Mutating a minibinder against an acyl carrier protein

The target was an acyl carrier protein from Paenibacillus: MEKEMIIEEIKEMLRSGLASSTITDEIHEDTSLLRDVGLDSVQLIELVVVIEAKLDLPIFNEDLNASLFDRFGSLVDFIHSKLLQRQV

The starting binder had this sequence: SSEAERRERRKARVRDFALYGPGSGTPPKNLEEGLRRFRERLRAGVRRFRRRLAALPETEENRRERRRLRRRIELARDWIEAAEELLAEL

Backbone model:
Amino acid sequence: MEKEMIIEEIKEMLRSGLASSTITDEIHEDTSLLRDVGLDSVQLIELVVVIEAKLDLPIFNEDLNASLFDRFGSLVDFIHSKLLQRQV
Amino acid sequence: SSEAERRERRKARVRDFALYGPGSGTPPKNLEEGLRRFRERLRAGVRRFRRRLAALPETEENRRERRRLRRRIELARDWIEAAEELLAEL
């Protein structure tokens, strides 16, 4: 799965209950899900669980850190890396 | 990595969440306040997830949603525990 597809999948997850379509459409690589979108800790957990389920991708707690959510590009890169590791 | 190393990394990550990302609301004035607010928000979330889980019948139709709710509770409790360990060290 290419990064652009990952971006669109995450945006769709956000639109389904975590963020408005207007805010979601403005997300780019440097957007902070924490500060710009304004997700709290519970909403971040909801997002992680949806990512795991929709992409069939195990995400361990030790892999999660604030920087993944403070820069959207970092979250996309993290997911892309996990998907590449799964292919081996 | 060892269990102890994973716990230390988890605590470091929760510290970052407490300092960087309150979501909406007033920024915390220090780490202790940030950790207490982070923990309390997660505790409220666990209560909400548990109520939703209890209201959802144990049927095959609900199996995936129930699994996702249990997963949310698991992650939230893990982060709560890390916050409690950090608070105990202050």

Nothing was tested at the bench, so every structure and every effect on binding is a model's prediction.

We began with the binder mutations Y20G, F38I and R41Y. Y20 had grazed target R35 and A66, F38 had rested on target S41, and R41 had formed a salt bridge with target D40. The mutant was predicted to impair binding severely. It had no reliable pose, and the blame could not be divided among the three mutations.

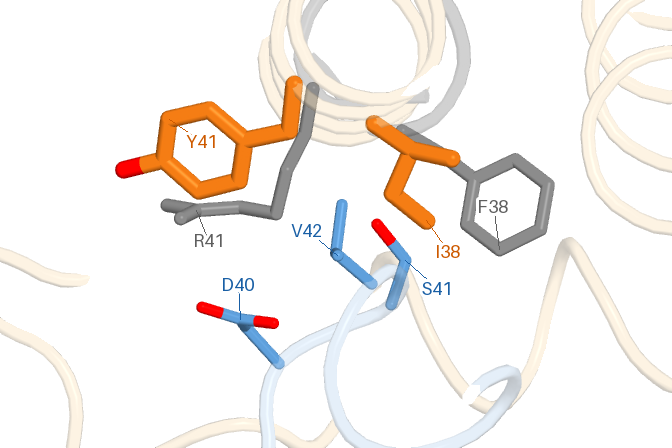
R41Y and F38I near target D40, S41 and V42, with old side chains in gray, new ones in orange and target residues in blue. These views use one predicted model apiece and draw its polar contacts as dashes; some don't hold up in repeat predictions, and the text doesn't count them.

Next came F49A and R72K. F49, in the binder's second helix, had packed against target V42 and E46, and R72, in the third, against target I45, E46 and V49. This pair was predicted to be very damaging. No convincing complex emerged, perhaps because both replacements offered less surface to cover that target helix.

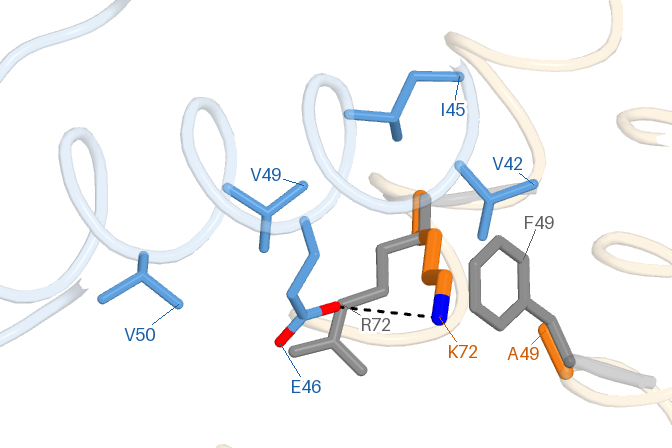
R72K and F49A beside target V42, I45, E46, V49 and V50.

F17I and G23S changed the first helix and the following loop. F17 had lain against target L44, N65, A66 and F69, while G23 had brushed target L34 and G38 through D40. The mutations were expected to hurt badly. The pose became uncertain; isoleucine may have filled the ring's place poorly, or the loop may have needed glycine's flexibility.

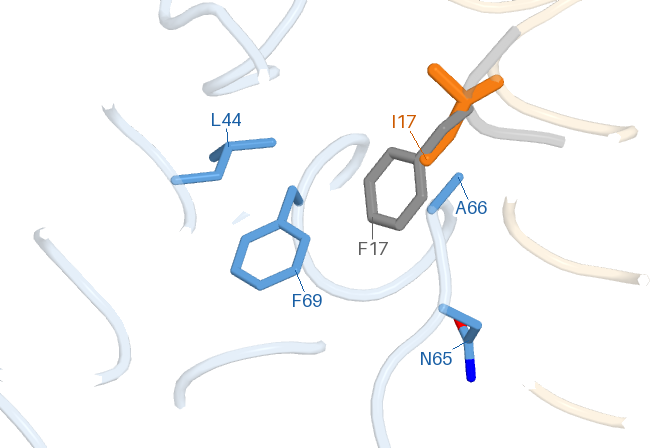
F17I, laid onto the parent's pose, with target L44, N65, A66 and F69.

We then paired D16N with L75V. D16 had only skimmed target A66, whereas L75, in the third helix, had packed on target I45 and N61. By the score, the mutant was far inferior. It could not be placed with confidence. Valine, shorter and less comfortable in a helix than leucine, was the likelier culprit.

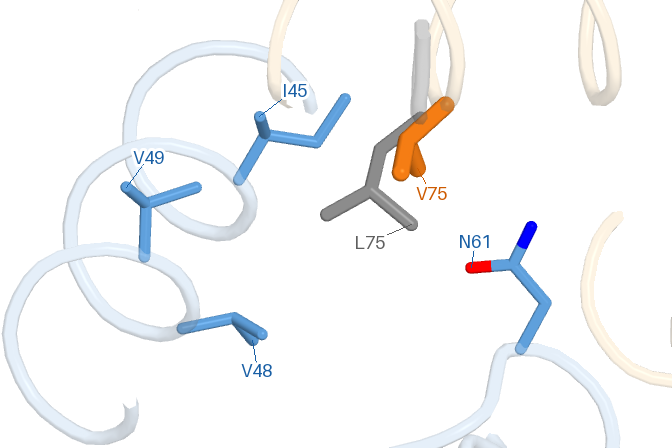
L75V, laid onto the parent's pose, with target I45, V48, V49 and N61.

In R6T with R71Q, the first arginine had no lasting target contact. R71 had leaned on target V49, formed a salt bridge with E52 and hydrogen-bonded to the backbone of I59. The pair was predicted to destabilize the complex greatly. No dependable pose remained, plausibly because glutamine lacks arginine's charge and reach.

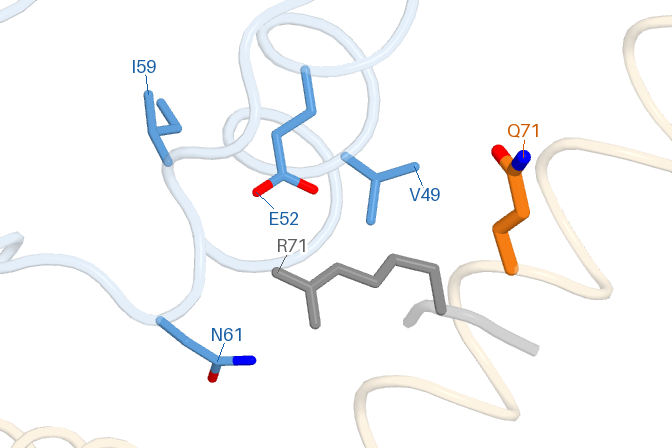
R71Q with target V49, E52, I59 and N61.

G23Y and R71W put aromatic rings in place of the loop glycine near target L39 and the arginine that bridged to target E52. A large loss of binding was predicted. The model settled on no clear arrangement. Tyrosine may have crowded the loop, and tryptophan cannot make a salt bridge.

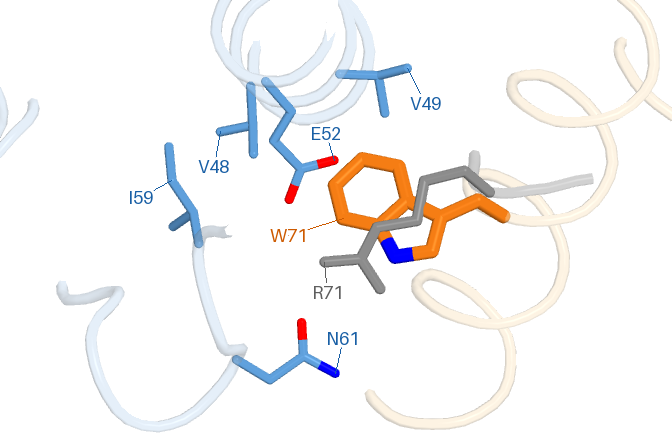
R71W, laid onto the parent's pose, with target V48, V49, E52, I59 and N61.

R41K and R71I replaced the arginines paired with target D40 and E52, respectively. This combination was expected to hurt severely. Again there was no trustworthy pose. Lysine kept its charge, whereas isoleucine could offer neither charge nor a side-chain hydrogen bond, so suspicion fell mainly on position 71.

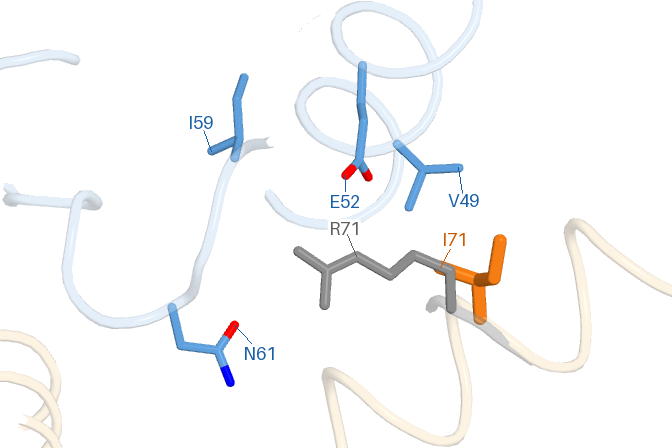
R71I with target V49, E52, I59 and N61.

S24L and L75Y enlarged a loop serine that had just reached target G38 and the leucine lying on target I45 and N61. The mutant was far inferior by the score, and its placement was unreliable. Taken with the valine mutant, this suggested that leucine's size and shape suited position 75, although neither substitution was tried alone.

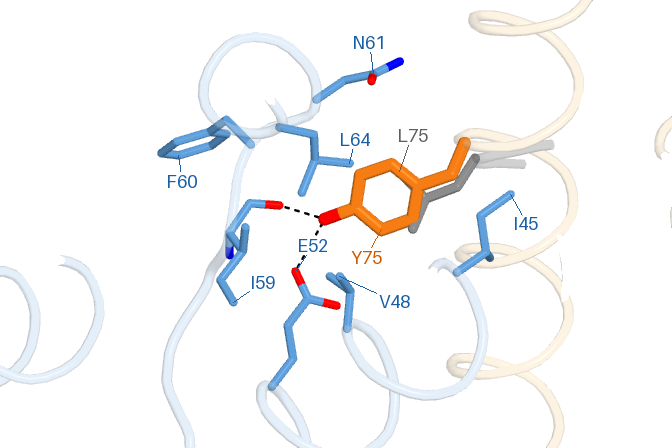
L75Y with target I45, V48, E52, I59, F60, N61 and L64.

We turned to Y20A and T26E. Y20 had made glancing contact with target R35 and A66, and T26, in the loop, had no steady partner. Together they were predicted to improve binding greatly, and this mutant became the parent. A20 only brushed target L34 and E26 held no steady contact, so the new contacts did not explain the gain. Losing the ring may have let the loop settle, with alanine supporting the helix better than the glycine tried earlier.

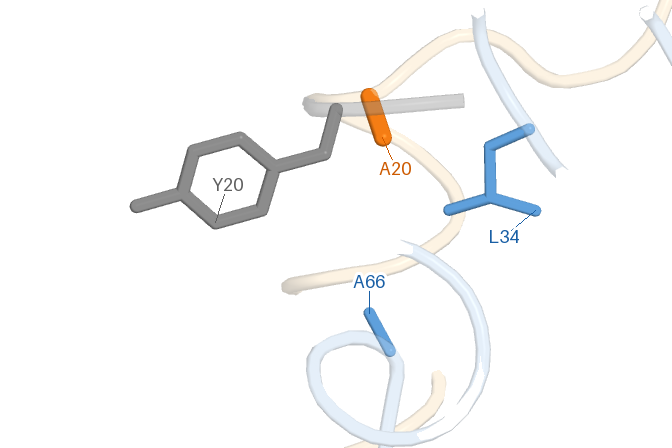
Y20A with target L34 and A66.

On this parent, F17S and F49L removed the rings that had covered target L44 and F69 at one site and V42 and E46 at the other. The change was predicted to be highly damaging, leaving no credible pose. As with the earlier substitutions at these positions, smaller side chains probably left hydrophobic surface uncovered.

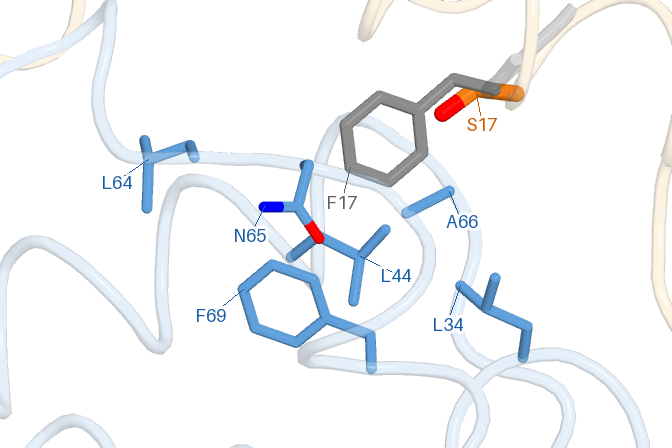
F17S, laid onto the parent's pose, with target L34, L44, L64, N65, A66 and F69.

F38S, R68I and R71K came together. F38 had packed on target S41, R68 on V49 and A53, and R71 had contacted V49, E52 and I59. The mutant was inferior by the score. S38 hydrogen-bonded to target S41, I68 kept the old packing, and binder R48 gained a salt bridge to target E46. K71, however, retained only target V49, and binder L75 lost target L64. Lysine's charge apparently could not reproduce the bonds made by arginine's branched tip, which may have contributed.

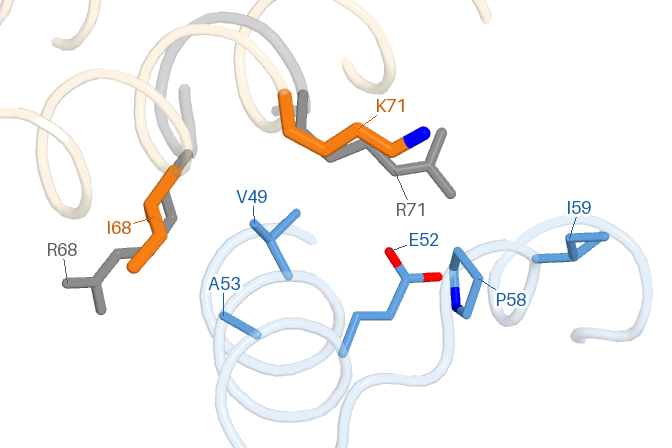
R71K and R68I with target V49, E52, A53, P58 and I59.

Then we made A20L, R41E and R68E. A20 had grazed target L34, R41 by now only skimmed target S41 and V42, and R68 lay on target V49 and A53. The trio was predicted to stabilize the complex and became the parent. L20 made a backbone hydrogen bond to target R35, E41 hydrogen-bonded to target S41, and E68 preserved the packing. Binder R10 gained a salt bridge to target E62, while F17 and L75 shed some contacts. The new polar bonds may have outweighed those losses, though no single mutation could claim the credit.

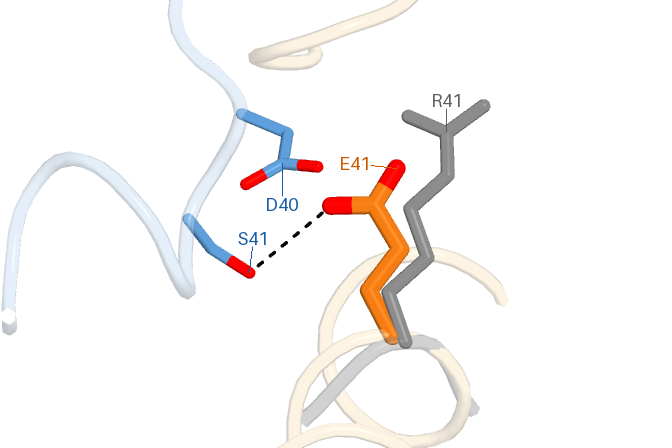
R41E with target D40 and S41.

L20D and E41R altered the residues that had bonded to target R35 and S41. They were predicted to impair binding sharply. D20 had no lasting contact, R41 lay against target D40 without the bond to S41, and binder R9 and R10 lost their packing on target E62. Aspartate probably suited the neighborhood of target L34 poorly, and losing the serine bond may have added to the cost.

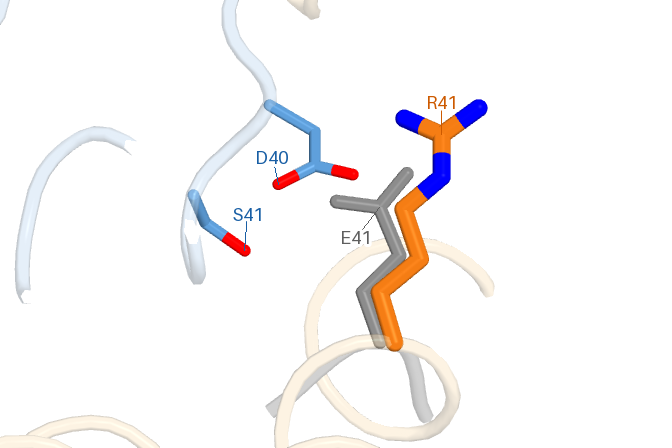
E41R with target D40 and S41.

L19K, N62S and L86A changed binder residues that had no steady target contact. The set was predicted to be tolerated, with essentially no change, and we kept the parent. The replacements stayed off the interface, which probably explained the indifference, although binder F17 regained target N65 and L75 regained target N61.

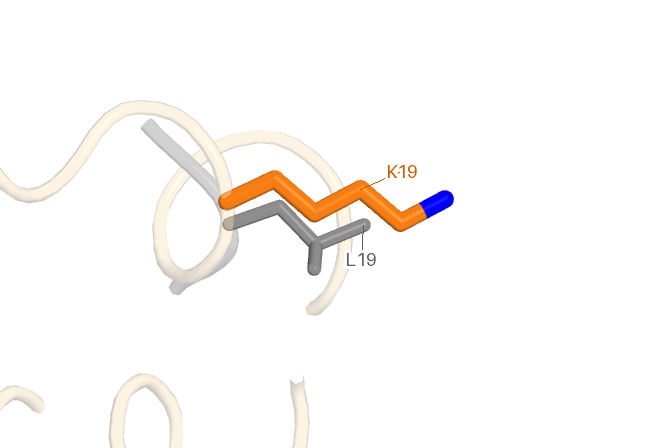
L19K, with no target residue close enough to draw.

We next combined E41R with W79L. E41 had hydrogen-bonded to target S41, and W79, in the third helix, had covered target I45 and L64. The pair was expected to hurt a great deal. The binder shifted, leaving R41 just grazing target D40 and V42, and L79 on target I45 and F60. The smaller leucine may have failed to hold the original position, but E41R had also appeared in another poor mutant.

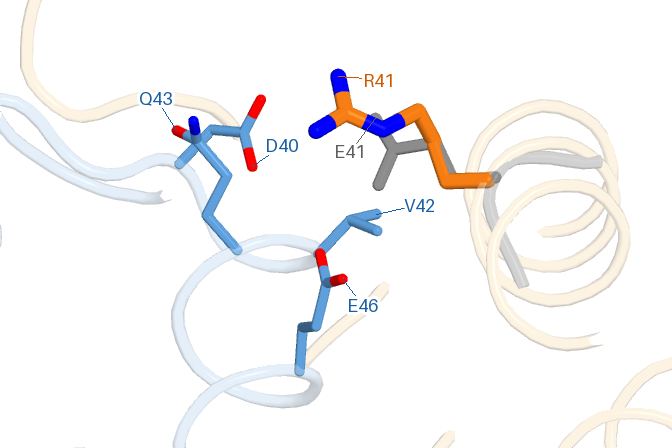
E41R, with the parent laid onto the new pose, beside target D40, V42, Q43 and E46.

P22Y, G23Y and E41H followed. P22 had packed on target L34 and D40, G23 had made a backbone-to-backbone hydrogen bond with target L39, and E41 had bonded to target S41. Severe destabilization of the complex was predicted, and no pose was convincing. Bulky tyrosines probably disrupted a turn shaped by proline and glycine, consistent with the earlier mutants at G23.

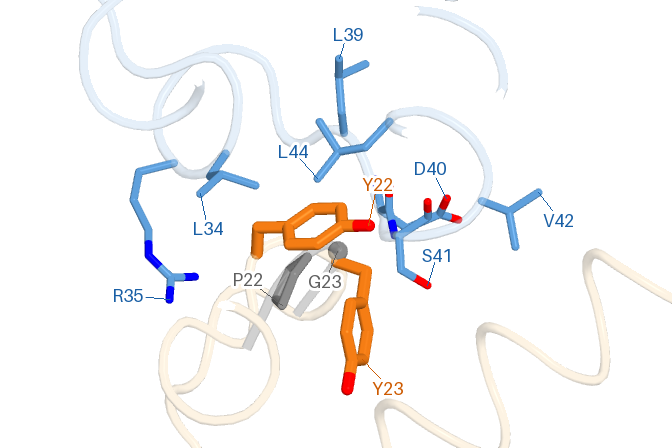
P22Y and G23Y, laid onto the parent's pose, with target L34, R35, L39, D40, S41, V42 and L44.

R9Q and F17W both lay in the first helix, where R9 had touched target E62 and F17 had packed on target L44, A66 and F69. The mutant was about level by the score, so the parent stayed. Q9 lost its contact, while W17 kept the old partners, added target L34 and N65, and hydrogen-bonded to the backbone of target L64. The site seemed to accept a larger aromatic ring, though any benefit may have been offset by R9Q.

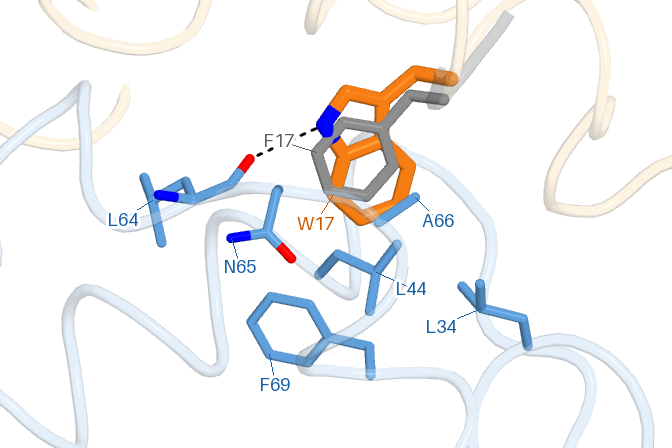
F17W with target L34, L44, L64, N65, A66 and F69.

E40R and A82G changed residues in the binder's second and third helices, neither in steady contact with the target. The pair was predicted to be advantageous and was carried forward. Neither replacement gained a stable contact. Elsewhere, binder F17 picked up target N65, L20 reached target D70 and R71 packed on target E52, while binder R6, R9 and R10 lost contacts around target N61 and E62. A subtle resettling, or extra positive charge near an acidic target, might have been responsible, but the contacts left the cause open.

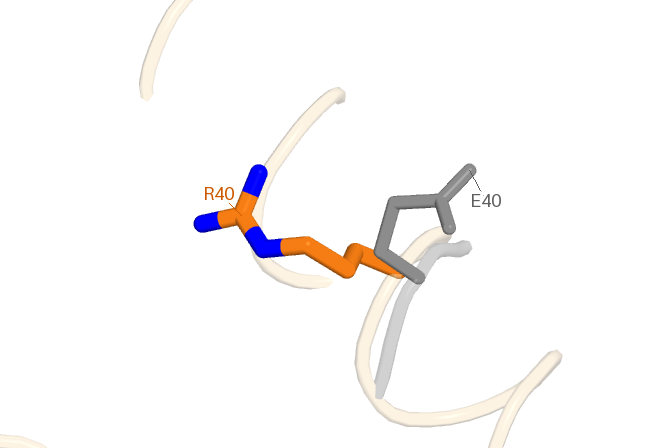
E40R, with no target residue near enough to draw.

That mutant was the best overall, far superior to the start by the score and with a confidently predicted interface. It carried Y20L, T26E, E40R, R41E, R68E and A82G: SSEAERRERRKARVRDFALLGPGSGEPPKNLEEGLRRFRRELRAGVRRFRRRLAALPETEENRRERRELRRRIELARDWIEGAEELLAEL

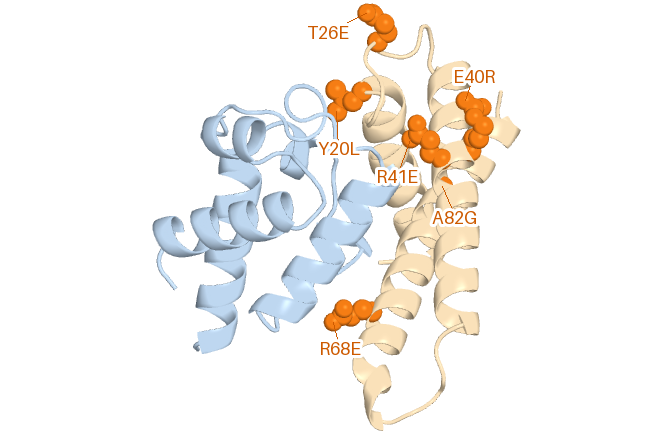
The final complex, with the target in pale blue, the binder in pale orange and the side chains that differ from the start as orange spheres.

So what did this target want? The predictions favored large hydrophobic side chains on its exposed nonpolar surface: an aromatic ring at binder position 17 against target L44, A66 and F69, phenylalanine at 49 against V42, and leucine at 75 and tryptophan at 79 against I45 and L64. They favored arginine at 71, reaching target E52 and the I59 backbone, and kept R72 over target I45, E46 and V49, and F38 on target S41. Around target L34, R35 and L39, they favored leucine at binder position 20, followed by a proline and glycine loop bonding through its backbone. Glutamate at 41 featured in the best designs, although its bond to target S41 was not evident in the final one.

The mutants predicted to fare worst shrank the hydrophobic anchors, put a ring at 75, replaced R71, added a side chain at G23, placed glycine or aspartate at 20, or swapped E41 for arginine or histidine. Because mutations always came in groups, these were patterns in the predictions, and each position's own contribution remained an inference.